Designing a minibinder against a MarR family regulator

The site on this target, a DNA-binding MarR family transcriptional regulator from Alphaproteobacteria, poses a problem of mixed chemistry. Its helices and loops set leucines, alanines and phenylalanines among charged and polar side chains, so a binder has to cover greasy surface without leaving buried polar groups unpaired.

Target sequence: MSQQHPPSLGFLLIDAARLIRRRFEQESRDLSMTSAQLQLVARLAKNEGIGQAALAALLELEPMTVSRHVDRMVAAGLVERRQDPNDRRARQLFTTDRCRALIEPMRARAAAVFEDAQKGMSAAERRNLISALETLIANLSTIEAGESVRGAVREPSEVTP

Starting binder, 72 residues: GAAETAAALDAAADLLLSPGGEAKRVRAEFEAADYLEEHADDEDSEEERRAKERLQQVLKTSFFMRLVYLDQ

In silico complex, binder last:
């Protein structure tokens, strides 16, 4: 039994995804922020100082929907609006220290899940795993795109020299 | 009805778990999160409650998977 068949790649991918998702579900049960707050904060953290209209456009969301959630986050002390000194009609959005203090432990827990999953892998093995998965995904995505193109009439406007 | 609502919530969760473009997934995630927040105080049937809980877990799991990249 020590050397029978190599595990199926397909079942390895399915099992890995199920197990890591289960672990993230366990670590996310006690979060103090709503899912909408988490999603907006994740984008705002990479775009500190962005205008509210620009944030809505970036996310391709209705401006009033974004406005509603930003208002709630300001009221909850997670986001602050600052007047743009060069444009009195523009408000810039920033995360607060409280928001960042809430996010940092979440980031640490998420990193721990990945570290637990990869225990015993060298740094090179971890990089190779990512590269292999990226290649696999790219190949499968190209096949789907090729099948979509073959199944549909090609529009000339999709081609530019 | 309650059964149709629960089915729609389950369909939203399934969509978020399927492969797709990053922009499409992010928008779908926010729309689902918006729905859950706007309907947090609804008097849910058991089916609706379970569907909302499942969708909530999918959204939080997706967020946690992205957290490693916030500093990148």
């Amino acid at each position: 039994m020590s050397q029978q068949h190599p595990p199926s790649l397909g079942f390895l991918l399915i099992d890995a995804a199920r197990l890591i998702r289960r672990r993230f579900e366990q670590e996310s049960r006690d979060l103090s922020m709503t899912s909408a707050q988490l999603q907006l904060v994740a984008r705002l953290a990479k775009n500190e100082g962005i205008g509210q209209a620009a944030l809505a456009a970036l996310l391709e969301l209705e401006p009033m929907t974004v406005s509603r959630h930003v208002d709630r986050m300001v009221a909850a002390g997670l986001v602050e609006r600052r007047q743009d000194p060069n444009d009195r009609r523009a408000r810039q959005l920033f995360t607060t220290d409280r928001c960042r203090a809430l996010i940092e432990p979440m980031r640490a827990r998420a990193a721990a899940v990945f570290e637990d999953a990869q225990k015993g892998m060298s740094a090179a093995e971890r990089r190779n795993l990512i590269s292999a998965l990226e290649t696999l995904i790219a190949n499968l995505s190209t096949i789907e795109a090729g099948e979509s193109v073959r199944g549909a009439v090609r529009e000339p406007s999709e081609v530019t020299p | 009805g309650a059964a149709e609502t629960a089915a729609a919530l389950d369909a939203a969760a399934d969509l978020l778990l399927s492969p797709g473009g990053e922009a499409k997934r992010v928008r779908a995630e926010f729309e689902a999160a918006d729905y859950l927040e706007e309907h947090a105080d609804d008097e849910d049937s058991e089916e609706e409650r379970r569907a909302k809980e499942r969708l909530q877990q999918v959204l939080k799991t997706s967020f946690f998977m992205r957290l490693v990249y916030l500093d990148q």

At the outset, binder helix 3 lay against a largely hydrophobic patch including target F24, M106, A110 and F114, while helix 2 met a more polar surface including target S35, E60, H69 and R72. All structures and binding outcomes described here were computed rather than measured.

1. The T5L variant was predicted to come out level with the starting design. Position 5, in binder helix 1, made no steady target contact as threonine or leucine. Elsewhere, binder L17 gained packing against target R21, and the backbone of binder L70 hydrogen-bonded to target K46, without evident benefit. The starting sequence remained the working design.

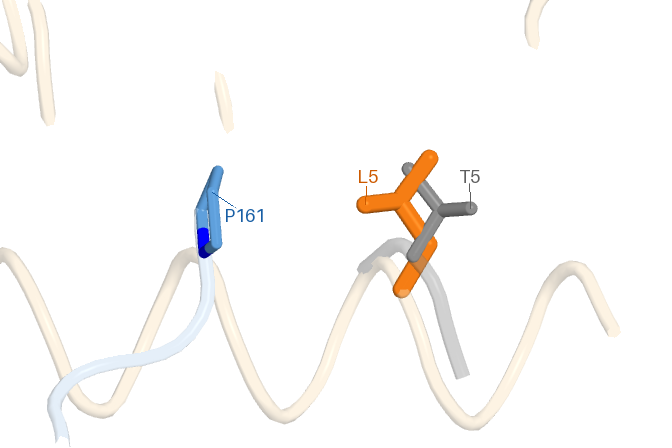
T5L is shown with target P161, the old side chain in gray, the new one in orange and the target residue in blue. Each close-up shows one of several predicted models, with close polar atoms joined by dashes; the text goes by what most predictions agree on, which may be fewer bonds.

2. Introduced together, L17I, E29Q and F30Y lowered the predicted affinity and were dropped. Binder loop residue L17 had only grazed target R21, and helix 2 residue E29 had grazed target Q39, whereas binder F30 had rested against target L40, L61, T65 and H69. The variant could not be placed reliably on the target, so no single substitution could be blamed.

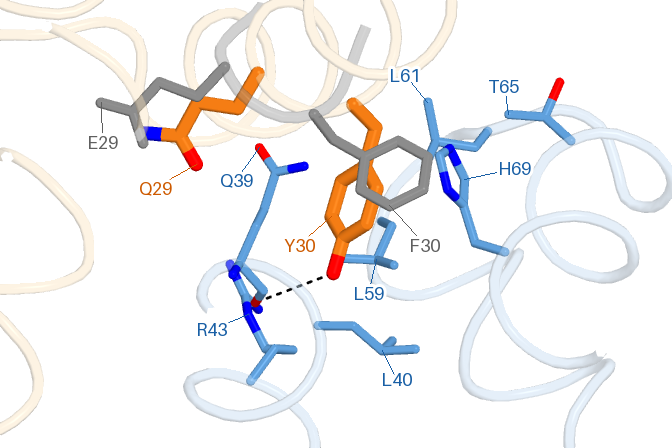
F30Y and E29Q are shown with target Q39, L40, R43, L59, L61, T65 and H69.

3. With L59V in helix 3, binding was expected to stay about the same. Leucine had packed against target S35, which the shorter valine scarcely reached. Binder K60 and F63 gained contacts with target S28 and Q39, respectively, perhaps offsetting that loss. The working design kept leucine.

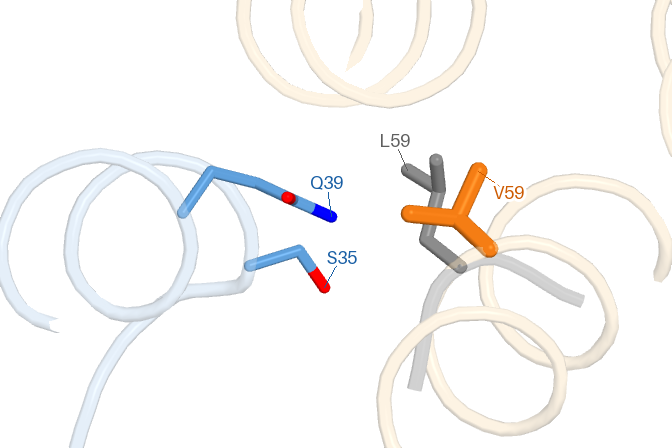
L59V is shown with target S35 and Q39.

4. A variant combining E29W, Q57R and R66F was predicted to fall behind the working design and was set aside. The original residues made only glancing contacts: binder E29 and R66 with target Q39, and binder Q57 with target E25, S28 and R29. No dependable model of the new complex emerged, leaving the cause unexplained.

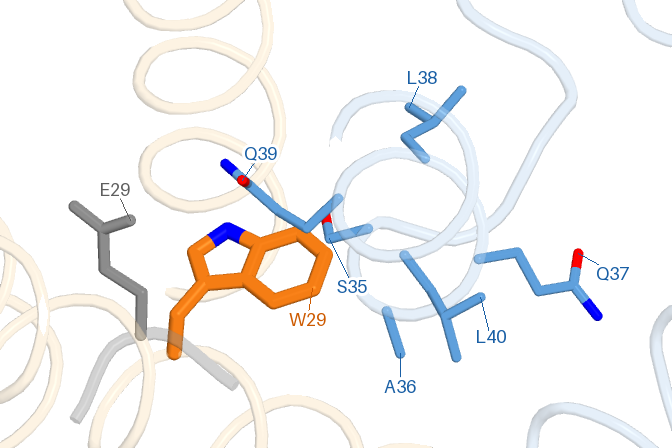
E29W is shown with target S35, A36, Q37, L38, Q39 and L40.

5. Introduced into helix 2, R25F improved the predicted affinity and was carried forward. Arginine had no steady partner, and phenylalanine only brushed target S35 and Q39. Nearby, binder V26 gained packing with target Q39 and L61, and binder R27 with target L61, while binder A33 and E37 lost contacts around target T34 to A36. The benefit may therefore have come indirectly, from a resettling of the helix.

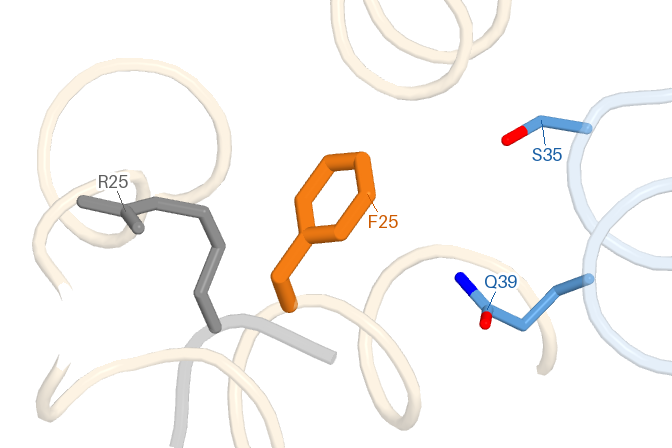
R25F is shown with target S35 and Q39.

6. With E29Y, Q56S and R66Y, binding was predicted to improve, and all three entered the working design. Binder E29 had by now been hydrogen-bonding to target S35 and Q39; tyrosine instead bonded to the backbone of target T34 and lay against T34 and Q39. In helix 3, binder R66 had lacked a steady partner, but Y66 packed against target Q39 and hydrogen-bonded to it. Binder position 56 made no lasting contact either way. A ring tipped with a hydroxyl plausibly suited this partly polar surface, although no substitution was tested alone.

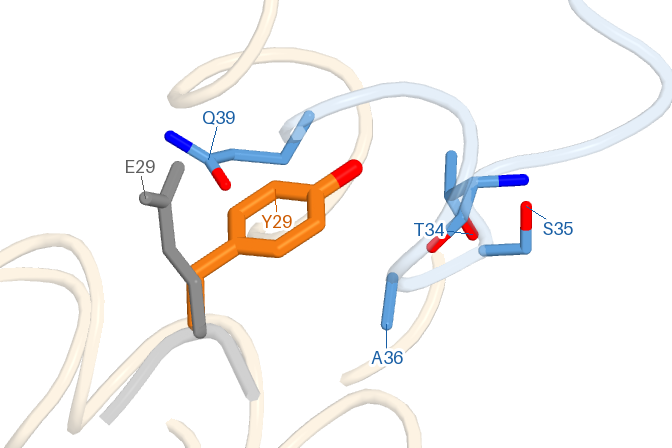
E29Y is shown with target T34, S35, A36 and Q39.

7. The A23V variant came out far behind the working design in the predictions and was discarded. This helix 2 alanine had sat against target E60, whereas valine merely skimmed target R43. Salt bridges from binder D10 and D14 to target R21, and from binder E22 to target R43, disappeared. Such distant losses suggested that the larger side chain displaced the binder.

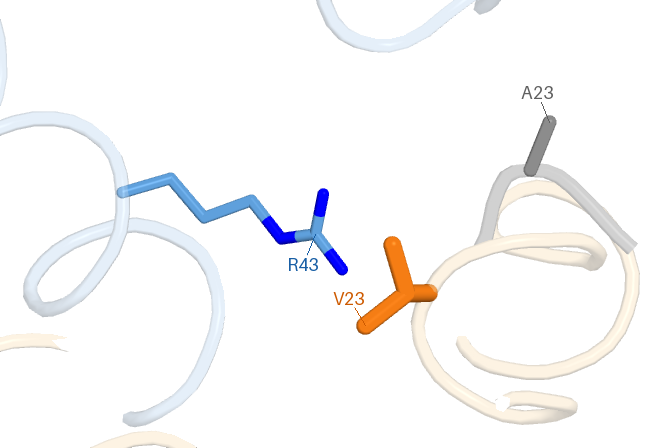
A23V is shown with target R43, with the old binder laid onto the new pose.

8. At the same position, A23K severely compromised the computed affinity, so alanine stayed. Lysine kept the packing with target E60 and added a salt bridge to it. However, binder D10 and D14 again lost target R21, and binder V26 lost target L61. Together with the valine result, this implied that small size mattered more here than complementary charge.

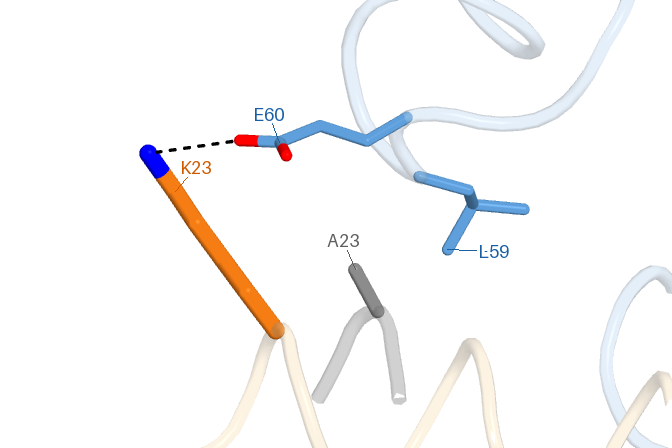
A23K is shown with target L59 and E60.

9. With K60R in helix 3, binding was predicted to weaken greatly, and the substitution was not kept. Lysine had lain along target S28, R29, L31 and T34, hydrogen-bonding to the backbone of target R29 and L31. Arginine retained only the packing with target S28, and the binder's salt bridges to target R21 were lost too. The charge was unchanged, so the broad guanidinium group probably fitted poorly where lysine's compact amine had sat.

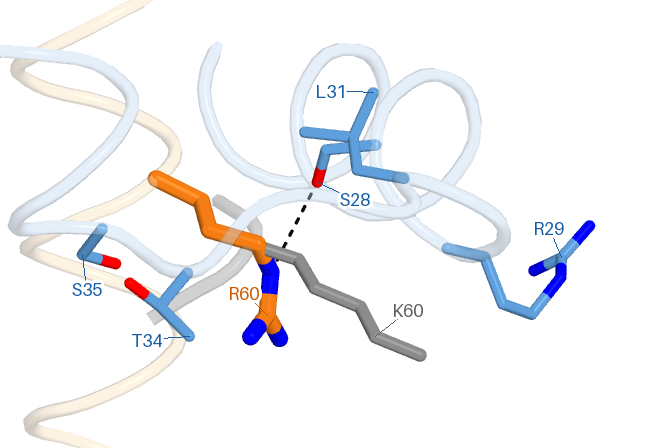
K60R is shown with target S28, R29, L31, T34 and S35.

10. The K60Q variant was expected to trail the working design, which retained lysine. Glutamine still touched target S28 and L31 but made neither backbone hydrogen bond, and neighboring binder L59 lost its contact with target T34. Both replacements thus pointed to the value of lysine's bonds to the target backbone.

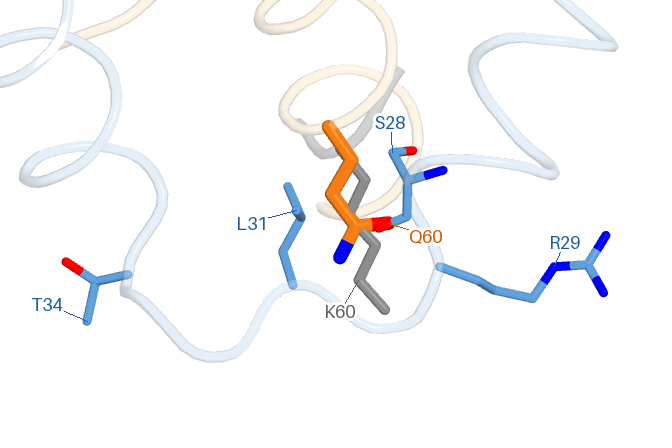
K60Q is shown with target S28, R29, L31 and T34.

11. Placed in helix 2, F30V left the modelled affinity about the same and was not adopted. Phenylalanine had contacted target A36, Q39, L40, L61, T65 and H69, while valine reached only target A36. The ring apparently contributed less than its extensive packing suggested.

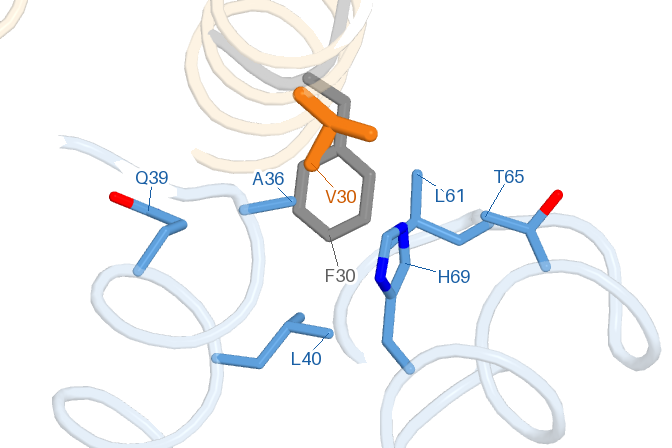
F30V is shown with target A36, Q39, L40, L61, T65 and H69.

12. With L67A in helix 3, predicted binding weakened, and leucine was retained. It had nestled against target M106, R107 and A110, none of which alanine steadily reached. New salt bridges from binder D34 to target R68 and R72 apparently could not make up for the lost hydrophobic packing.

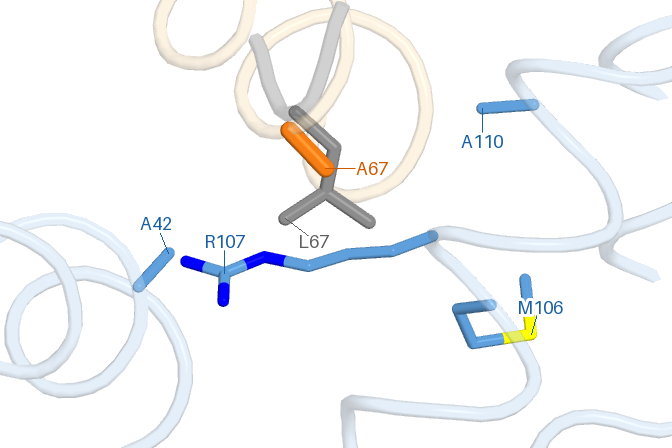
L67A is shown with target A42, M106, R107 and A110.

13. The F30H variant was predicted to come out ahead and became the working design. Histidine kept the packing with target A36, L40 and L61, gave up target T65 and H69, and hydrogen-bonded to target Q39. Since shrinking the side chain to valine had changed little, pairing a ring nitrogen with the glutamine amide was the likeliest source of the gain.

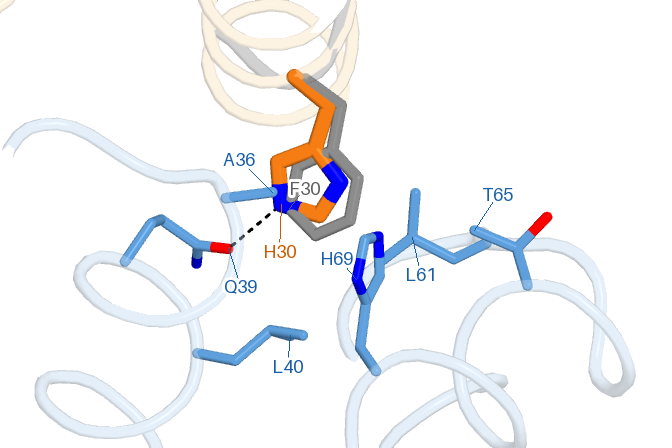
F30H is shown with target A36, Q39, L40, L61, T65 and H69.

14. Introduced into helix 2, V26I reduced the predicted affinity and was dropped. Both side chains touched target Q39, L59 and L61, and the only loss was the packing of binder E22 against target L59. The added carbon may have crowded a snug fit, but the contacts offered little explanation.

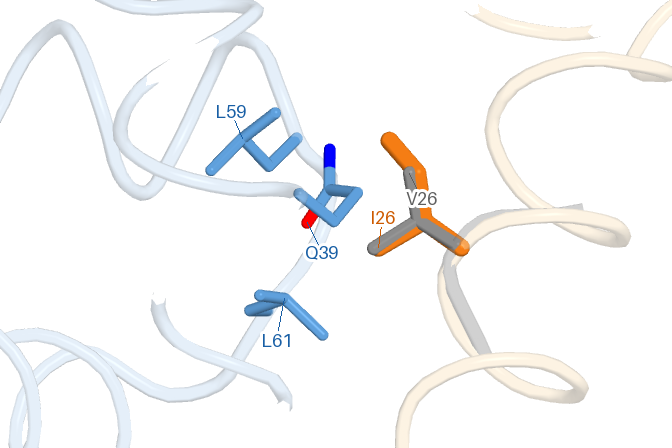
V26I is shown with target Q39, L59 and L61.

15. With H30I, binding was expected to weaken, so histidine stayed. Isoleucine preserved the packing with target A36, L40 and L61 but could not hydrogen-bond to target Q39, and binder Y66 lost its bond to that residue as well. This supported the inference that polar pairing, more than hydrophobic bulk, was useful at binder position 30.

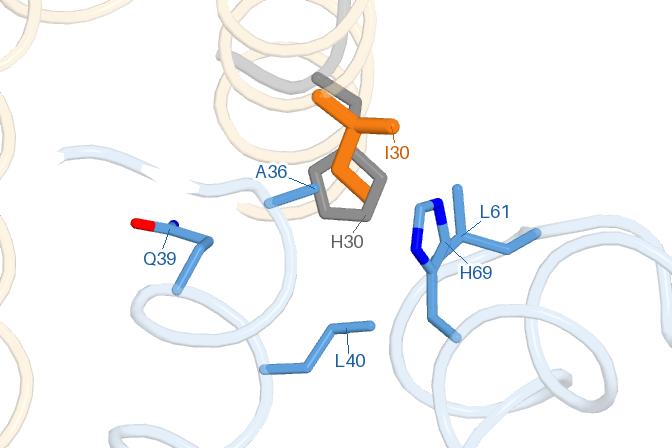
H30I is shown with target A36, Q39, L40, L61 and H69.

16. A variant carrying E37S, L67F and V68T was predicted to fall far behind the working design and was discarded. Binder E37 had formed a salt bridge with target R72, binder L67 had contacted target M106 and A110, and binder V68 had met target F24, A110 and F114. The new complex was too uncertain to interpret. Lost charge, added bulk or a hydroxyl in the greasy patch could each have contributed.

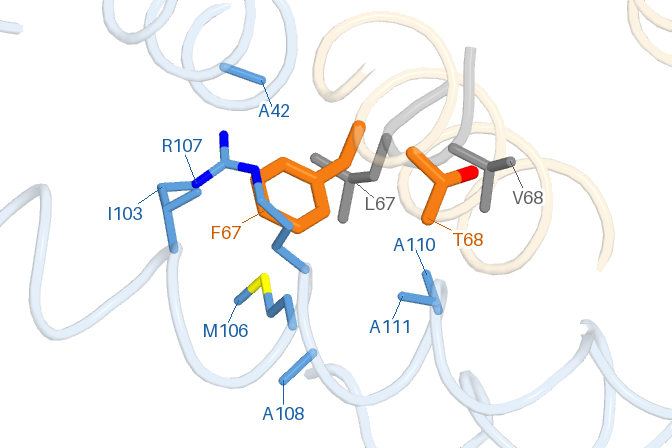
V68T and L67F are shown with target A42, I103, M106, R107, A110 and A111, with the variant laid onto the earlier design's pose.

17. On its own, E37Y in helix 2 sharply lowered the predicted affinity and was not kept. Tyrosine traded the salt bridge with target R72 for packing against target A36 and H69, while binder K60 lost its bond to the backbone of target R29. The missing charge, a shift caused by the bulky ring, or both may have been responsible.

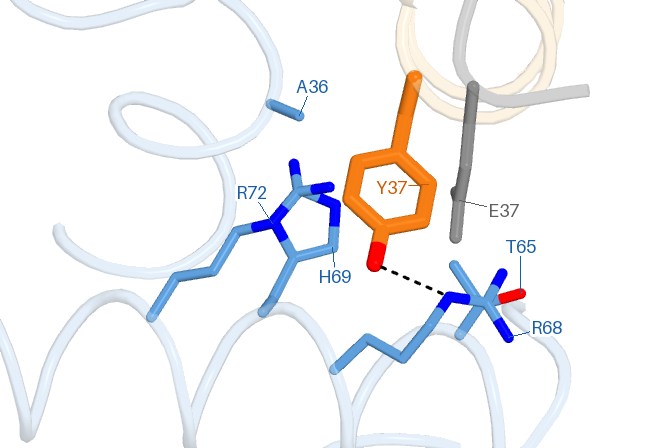
E37Y is shown with target A36, T65, R68, H69 and R72, with the old binder laid onto the new pose.

The best design overall was variant 13, which carried R25F, E29Y, F30H, Q56S and R66Y. It was predicted to bind far better than the starting design, and its interface was modelled with confidence.

Final sequence: GAAETAAALDAAADLLLSPGGEAKFVRAYHEAADYLEEHADDEDSEEERRAKERLSQVLKTSFFMYLVYLDQ

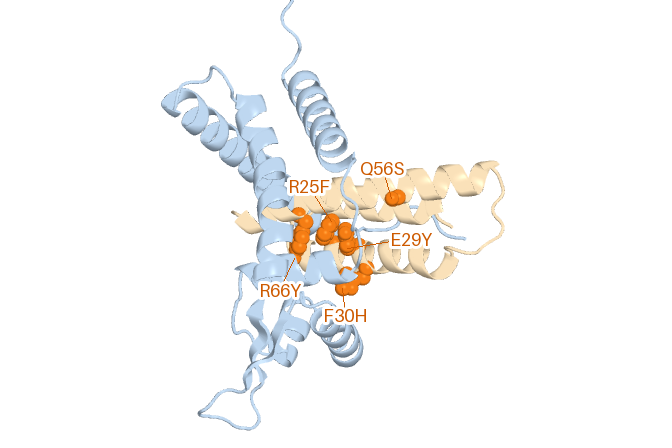
The whole final complex is shown with the target in pale blue, the binder in pale orange and the side chains that differ from the start as orange spheres.

The predictions favored a binder that matched each part of the site with its own chemistry. On helix 3, hydrophobic F63, F64, L67 and V68 covered the surface around target F24, L38, M106 and A110, though only binder L67 was probed alone. Lysine was preferred at binder position 60, where it reached the target backbone. Around target Q39, the favored side chains could both pack and hydrogen-bond: histidine at binder position 30 and the jointly introduced tyrosines at 29 and 66.

On helix 2, the predictions also favored a small alanine at 23, phenylalanine over arginine at 25, valine over isoleucine at 26, and a glutamate at 37 facing target R72. They argued against enlarging binder A23 or V26, trimming L67, making E37 aromatic, or replacing K60 even with arginine. Several of the largest predicted setbacks also broke the salt bridges from binder D10 and D14 to target R21, so an attractive new contact had to be weighed against what the rest of the interface gave up.